# A minibinder at the strand edge of a bulb-type lectin domain

An arginine stands between a threonine and a lysine on one strand of the target, a bulb-type lectin domain-containing protein from Mesoterricola silvestris. Its side chain offers two kinds of surface, a long hydrocarbon stem and a positively charged tip. The binder considered here is an 85-residue miniprotein.

Target sequence: MNLLGLLVVLLGASTGARCAELEVLASGQSATYLSISLGSGKFEFNTHYAVDRGNSGLKLRRDLEFSTPLGLKLTRKGMNGDCELIMQEDGNLCIYQAGGHVWDARIQGEGCRLLMDNVSGEVYVKDKFGKVLWQALHNHTDDH

Starting binder: MSPQIVEFDVSKYADIPESFLDDPEYIVELPGKFLRKLKKFVPDAVVVKIKGDRAVMVSEEELSEEERLLILKSVLKFLGLPVKD

Every structure and outcome below is computed, and none rests on a binding measurement. Each trial makes one or more replacements in the working design, the best binder up to that point. Replacements are always in the binder.

## The second strand and its approach loop

Tyr26Lys, in the binder's second strand, gives a predicted loss. Neither the starting design nor this variant settles reliably on the target, so no contact explains the difference. Tyr26 stays.

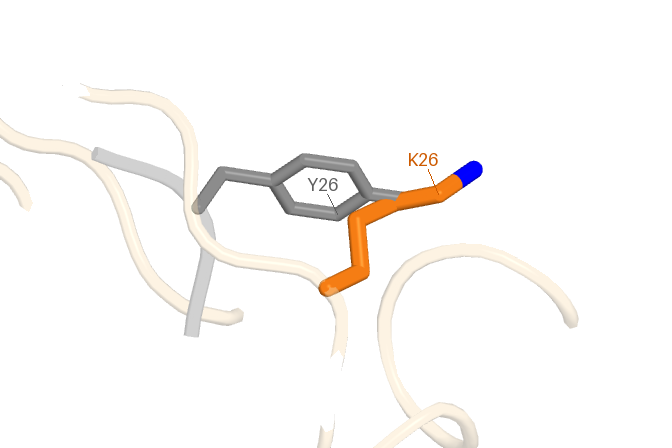
Tyr26Lys with the old binder laid onto the new pose and no target residue near enough to draw; close-ups show old side chains in gray, new ones in orange and target residues in blue. Only one of the repeated predictions is pictured each time, with dashes for its possible hydrogen bonds; the discussion ignores those that don't recur across predictions.

With Pro24Ile, in the loop leading into that strand, predicted binding is improved. A well-defined complex now appears, with Ile24 resting against the target's Arg76. Isoleucine may suit the arginine's stem, and removing proline may free the backbone to line up with the target. This becomes the working design.

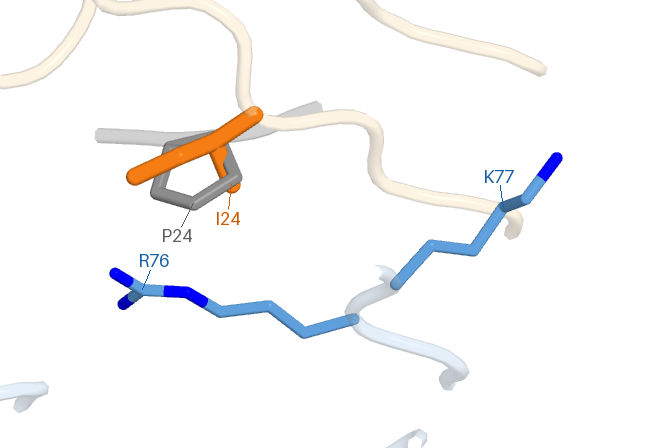
Pro24Ile beside the target's Arg76 and Lys77.

Tyr26Ile is expected to hurt. In the working design, the tyrosine lies against the target's Leu74 and Arg76 and hydrogen-bonds to the arginine. Isoleucine cannot make that side-chain bond, which may be why the binder's placement becomes uncertain.

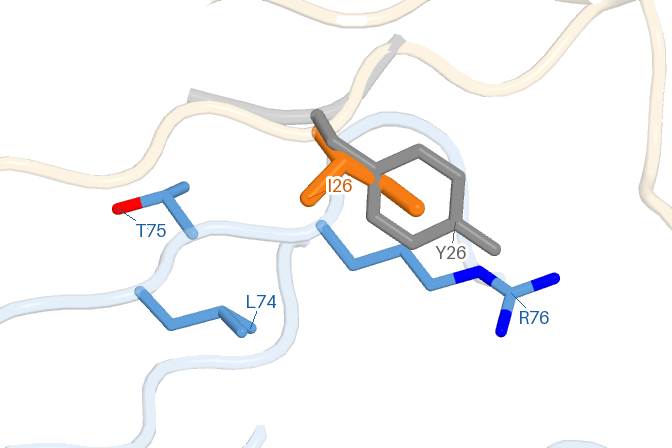
Tyr26Ile with the target's Leu74, Thr75 and Arg76.

Glu25Tyr and Ile27Gln in the strand, together with Pro82Glu in the C-terminal loop, bring a large predicted loss. Glu25 and Ile27 pair through their backbones with the target's Lys77 and Thr75, as neighbouring strands do in a sheet. Glu25 also forms a salt bridge with Lys77, while Pro82 only grazes the target's Arg106. The variant has no dependable placement, and the blame cannot be divided among its replacements.

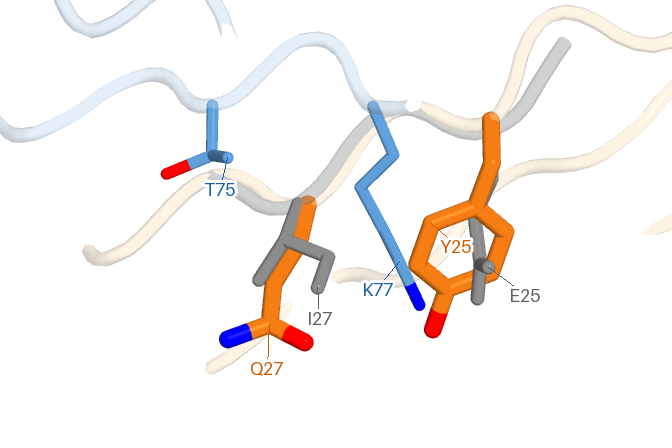
Glu25Tyr and Ile27Gln laid onto the earlier design's pose, with the target's Thr75 and Lys77.

## The margins of the interface

Lys49Arg, in the binder's third strand, leaves predicted binding essentially unchanged. The lysine has no lasting contact with the target. The arginine brings its positive charge near the target's Lys77 at no evident cost, but it is not adopted.

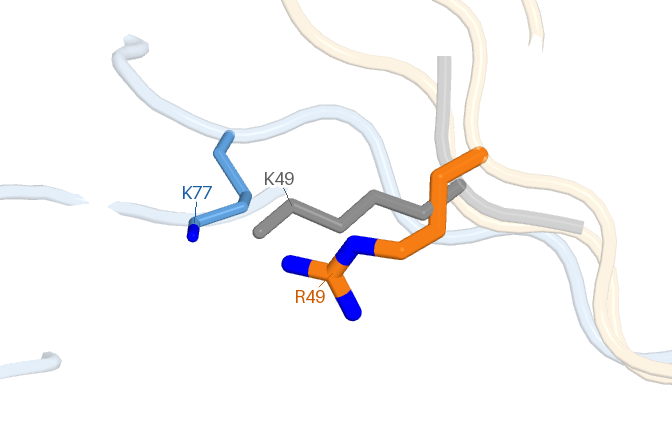
Lys49Arg near the target's Lys77.

Ser74Glu, in the binder's second helix, is also about neutral in the prediction. Serine brushes the target's Leu137, and glutamate extends that light touch to His138 and His140. Such glancing contacts apparently add little, and the serine stays.

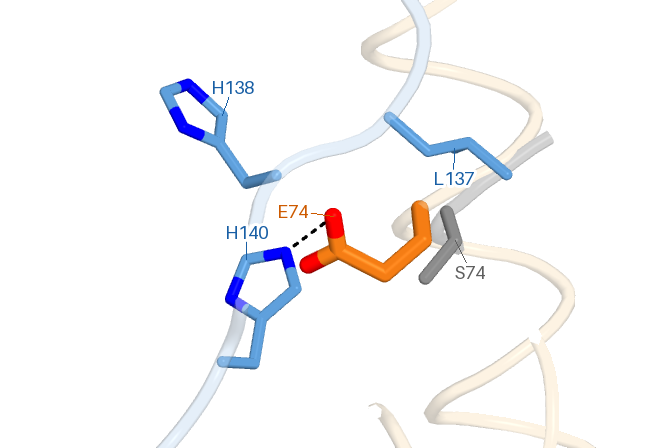
Ser74Glu with the target's Leu137, His138 and His140.

## The approach loop and the second helix

Predicted binding is reduced by Ile24Glu. Glutamate still lies against the target's Arg76 but forms no salt bridge with it. The binder's Glu25 loses its backbone bond and packing with the target's Lys77, and its Phe78 parts from the target's Leu137. A new contact between the binder's Leu70 and the target's His140 evidently does not compensate. Opposite charge alone is no guarantee of a useful pairing.

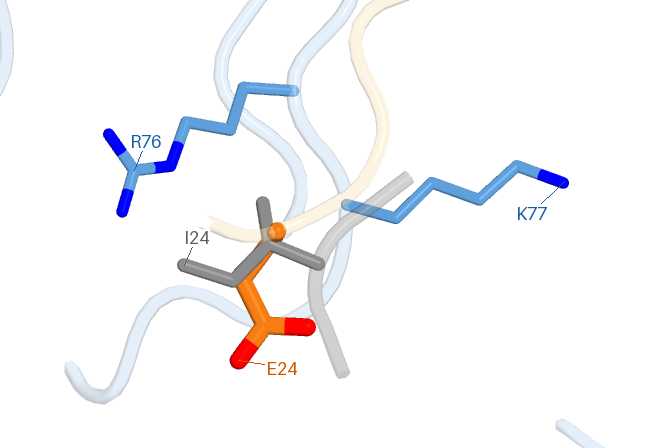
Ile24Glu beside the target's Arg76 and Lys77.

Phe78Leu, in the second helix, causes a large predicted loss. The phenylalanine nestles among the target's Phe66, Leu74, Trp134, Ala136 and Leu137, while its backbone hydrogen-bonds to Trp103. With leucine, the complex is no longer well defined. Although hydrophobic, leucine probably lacks the size and flat face to fill this pocket.

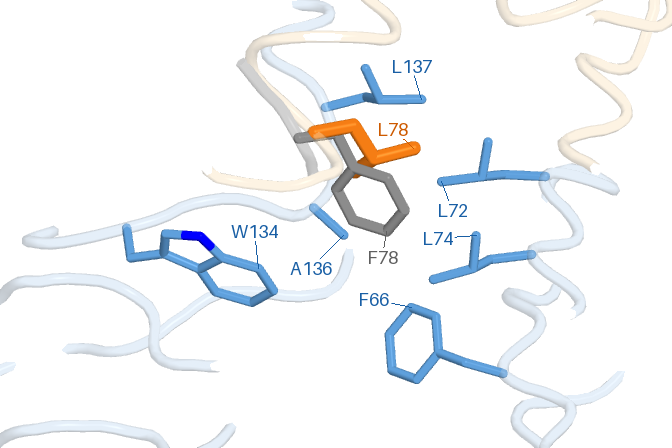
Phe78Leu laid onto the earlier design's pose, among the target's Phe66, Leu72, Leu74, Trp134, Ala136 and Leu137.

Ile24Tyr makes no appreciable difference to predicted binding. The ring keeps the contact with the target's Arg76 and also reaches its Gly78 and Met79. Meanwhile, the backbone bond to the target's Trp103 shifts from the binder's Phe78 to its Leu79. The wider footprint brings no clear advantage, so Ile24 remains.

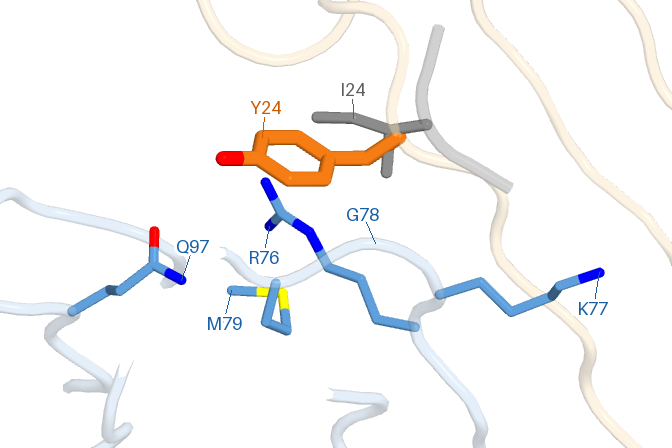
Ile24Tyr with the target's Arg76, Lys77, Gly78, Met79 and Gln97.

Together, Tyr26Asn, Val28Glu and Pro82Tyr are expected to hurt greatly. They remove the ring that meets the target's Leu74 and Arg76, put a charge where valine skims its Leu72, Lys73 and Leu74, and add bulk near its Arg106. No reliable arrangement emerges, and any of these replacements could be responsible.

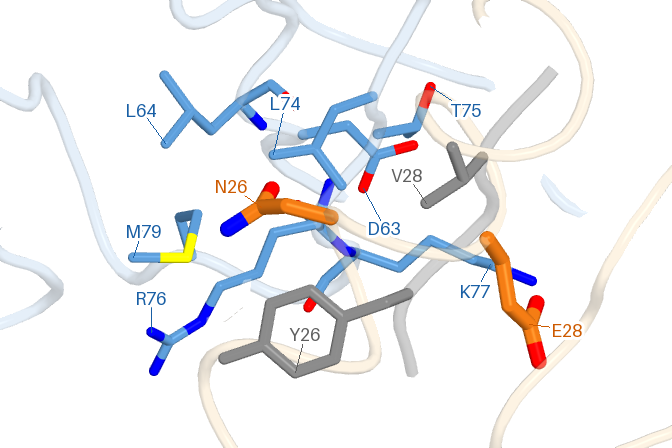
Tyr26Asn and Val28Glu laid onto the earlier design's pose, with target residues including Leu74, Thr75, Arg76 and Lys77.

Predicted binding is sharply reduced by Phe78Thr. Small and partly polar, threonine offers little to the hydrophobic pocket around the target's Trp134, and the binder's position becomes uncertain. As with leucine, the likely problem is the missing ring.

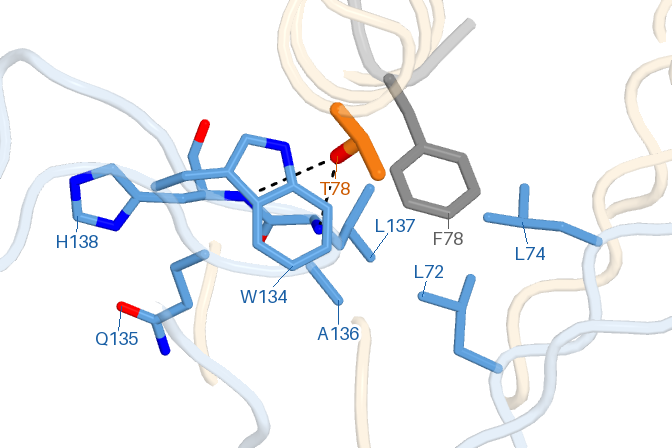
Phe78Thr among target residues including Leu72, Leu74, Trp134 and Leu137.

## The paired strand and the C-terminal loop

Ile24Leu, Ile27Leu and Leu81Phe together give a predicted loss. The original residues respectively lean on the target's Arg76, pair with its Thr75 and skim its Arg106. All the replacements are hydrophobic, yet the variant finds no settled position. Leucine's weaker preference for strands could matter, but the trial isolates no cause.

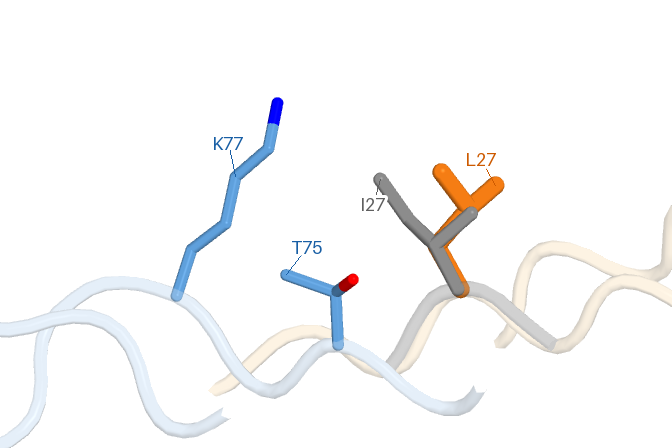
Ile27Leu with the target's Thr75 and Lys77.

Tyr26Asp, Phe34Met in the first helix, and Pro82Glu together yield a predicted gain. Asp26 keeps the tyrosine's contacts with the target's Leu74 and Arg76 and trades the hydrogen bond for a salt bridge to Arg76. Met34 retains the target's Leu137 and also reaches its Leu70 and Leu72. Glu82 lies against the target's Arg106 and forms a salt bridge with it. Each change is chemically plausible, though none can be credited alone. All three enter the working design.

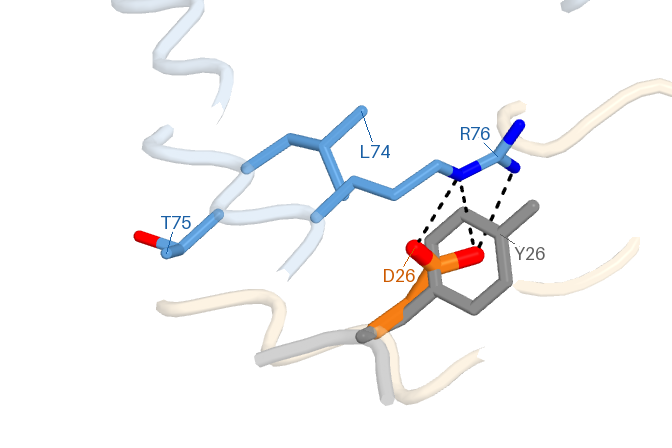
Tyr26Asp with the target's Leu74, Thr75 and Arg76.

Glu25Gln produces a large predicted loss. In this working design, Glu25 rests against the target's Lys77 and pairs with its backbone, whereas the glutamine variant has no reliable placement. Glutamine is nearly the same shape, so the negative charge probably matters, even though no salt bridge is evident here at this stage.

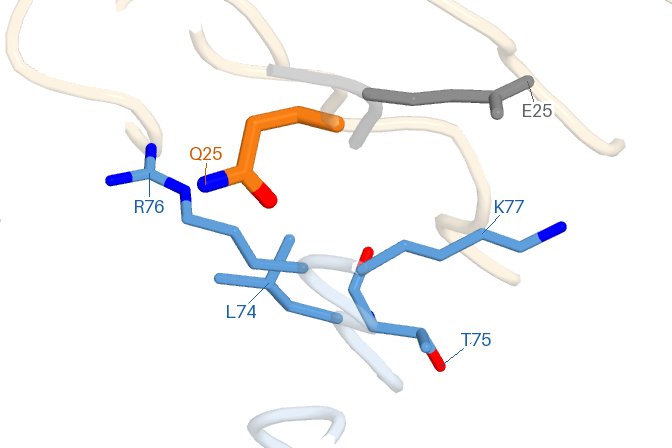
Glu25Gln laid onto the earlier design's pose, with the target's Leu74, Thr75, Arg76 and Lys77.

Leu81Glu, in the C-terminal loop, is expected to hurt badly. Leu81 hydrogen-bonds through its backbone to the target's Arg106, and with glutamate the complex loses definition. That contact does not explain the need for leucine, whose side chain may instead help hold the loop in shape.

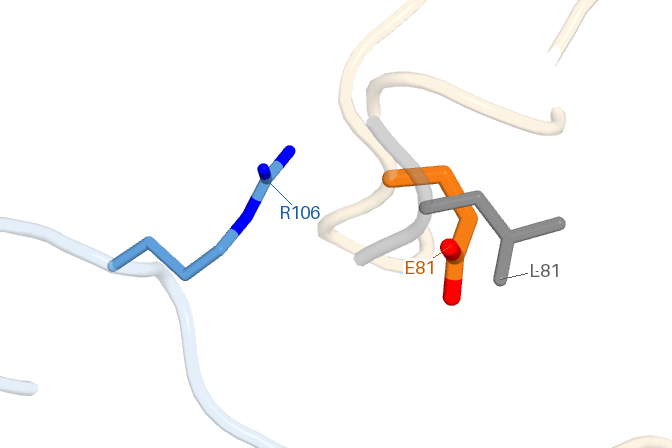
Leu81Glu laid onto the earlier design's pose, near the target's Arg106.

With Asp26Glu, predicted binding is greatly reduced. The salt bridge and packing with the target's Arg76 survive, but contact with its Leu74 is lost, and the binder's Glu82 no longer lies against the target's Arg106. The extra methylene may unsettle the fit, although these changes look modest for so large an effect.

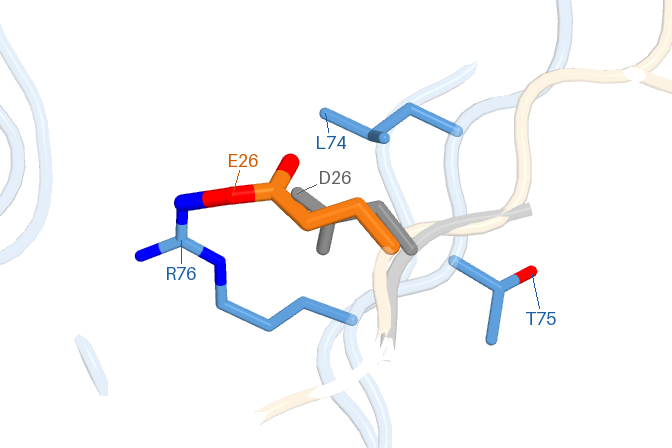
Asp26Glu with the target's Leu74, Thr75 and Arg76.

## The strand and its flanking helices

Glu25Phe, Lys33Met and Leu79Phe combine in a large predicted loss. Besides removing the acid beside the target's Lys77, they alter a first-helix contact with its Leu70 and a second-helix residue that meets its Leu74 and bonds to Trp103. The binder's placement becomes uncertain. Given the Glu25Gln result, losing the acid could suffice, so the helix replacements cannot be judged.

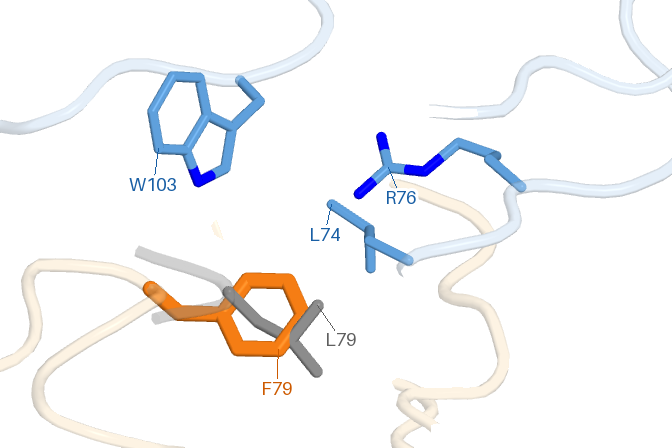
Leu79Phe with the target's Leu74, Arg76 and Trp103.

For Glu25Asp, the predicted loss is again large. Aspartate keeps the charge, but the pairing with the target's Lys77 gives way to an ill-defined complex. Taken with Glu25Gln, this suggests that the position needs both the charge and the reach of glutamate.

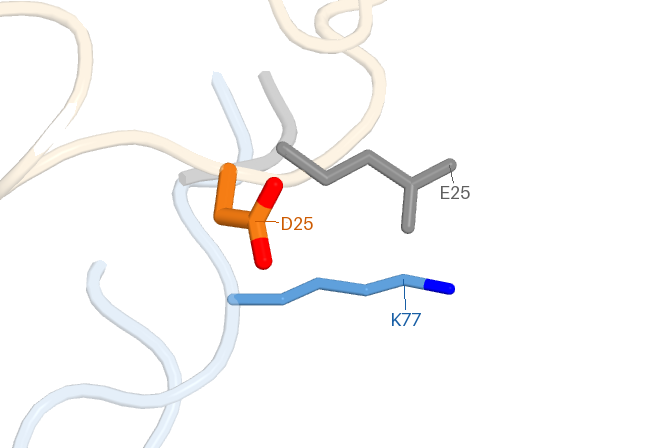
Glu25Asp laid onto the earlier design's pose, beside the target's Lys77.

Leu30Val, at the end of the second strand, is expected to help. Valine keeps leucine's contact with the target's Leu137. The binder's Pro31 gains contact with the target's Leu72, while its Glu29 gives up packing against the target's Lys73. The shorter, strand-favouring side chain may let the following loop settle closer. Val30 is kept.

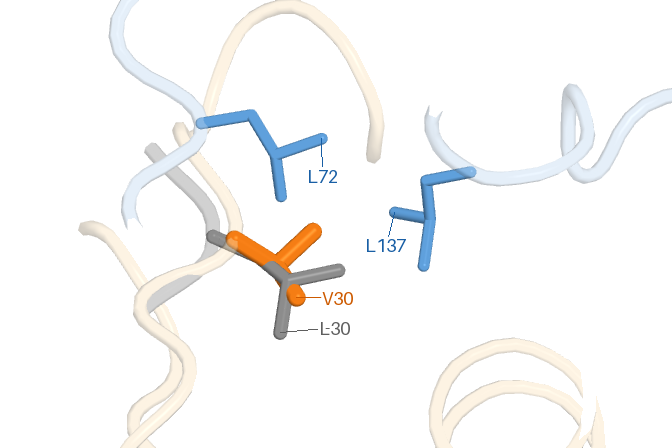
Leu30Val with the target's Leu72 and Leu137.

## The whole interface

The best design overall carries Pro24Ile, Tyr26Asp, Leu30Val, Phe34Met and Pro82Glu. Its predicted binding is greatly improved over the start, and its interface is modelled with confidence.

Final binder: MSPQIVEFDVSKYADIPESFLDDIEDIVEVPGKMLRKLKKFVPDAVVVKIKGDRAVMVSEEELSEEERLLILKSVLKFLGLEVKD

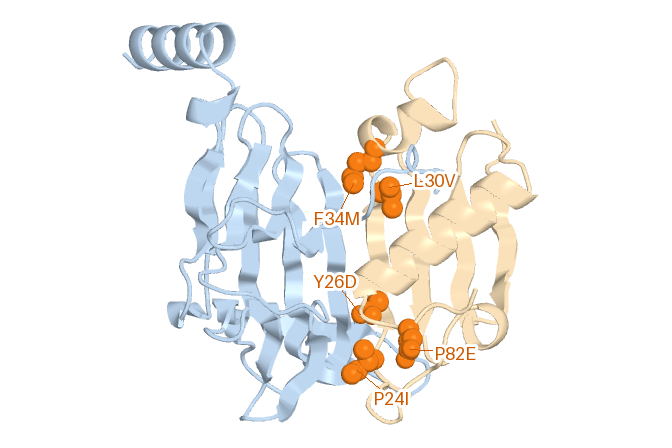
The final complex, with the target in pale blue, the binder in pale orange and side chains that differ from the start as orange spheres.

The predictions favor a binder that lays a strand along the target's edge, with the backbones of binder residues 25, 27 and 29 bonding to the target's Lys77, Thr75 and Lys73. Just before that strand, binder position 24 does best with isoleucine or tyrosine against the target's Arg76.

They also favor acids of particular lengths. In the final model, the binder's Glu25, Asp26 and Glu82 form salt bridges with the target's Lys77, Arg76 and Arg106 respectively. The benefit of the last two is seen only in combination with Met34.

On the hydrophobic side, the preference is for phenylalanine at binder position 78, filling the pocket around the target's Phe66, Leu74 and Trp134. The binder's Val30, Pro31 and Met34 cover the patch formed by the target's Leu70, Leu72 and Leu137.

The changes to avoid, by these predictions, are a smaller, nonaromatic residue at binder position 78, proline at 24, glutamine or aspartate at 25, lysine or isoleucine at 26, and glutamate at 24, 26 or 81. This target appears to want the right length and shape of side chain as much as the right charge.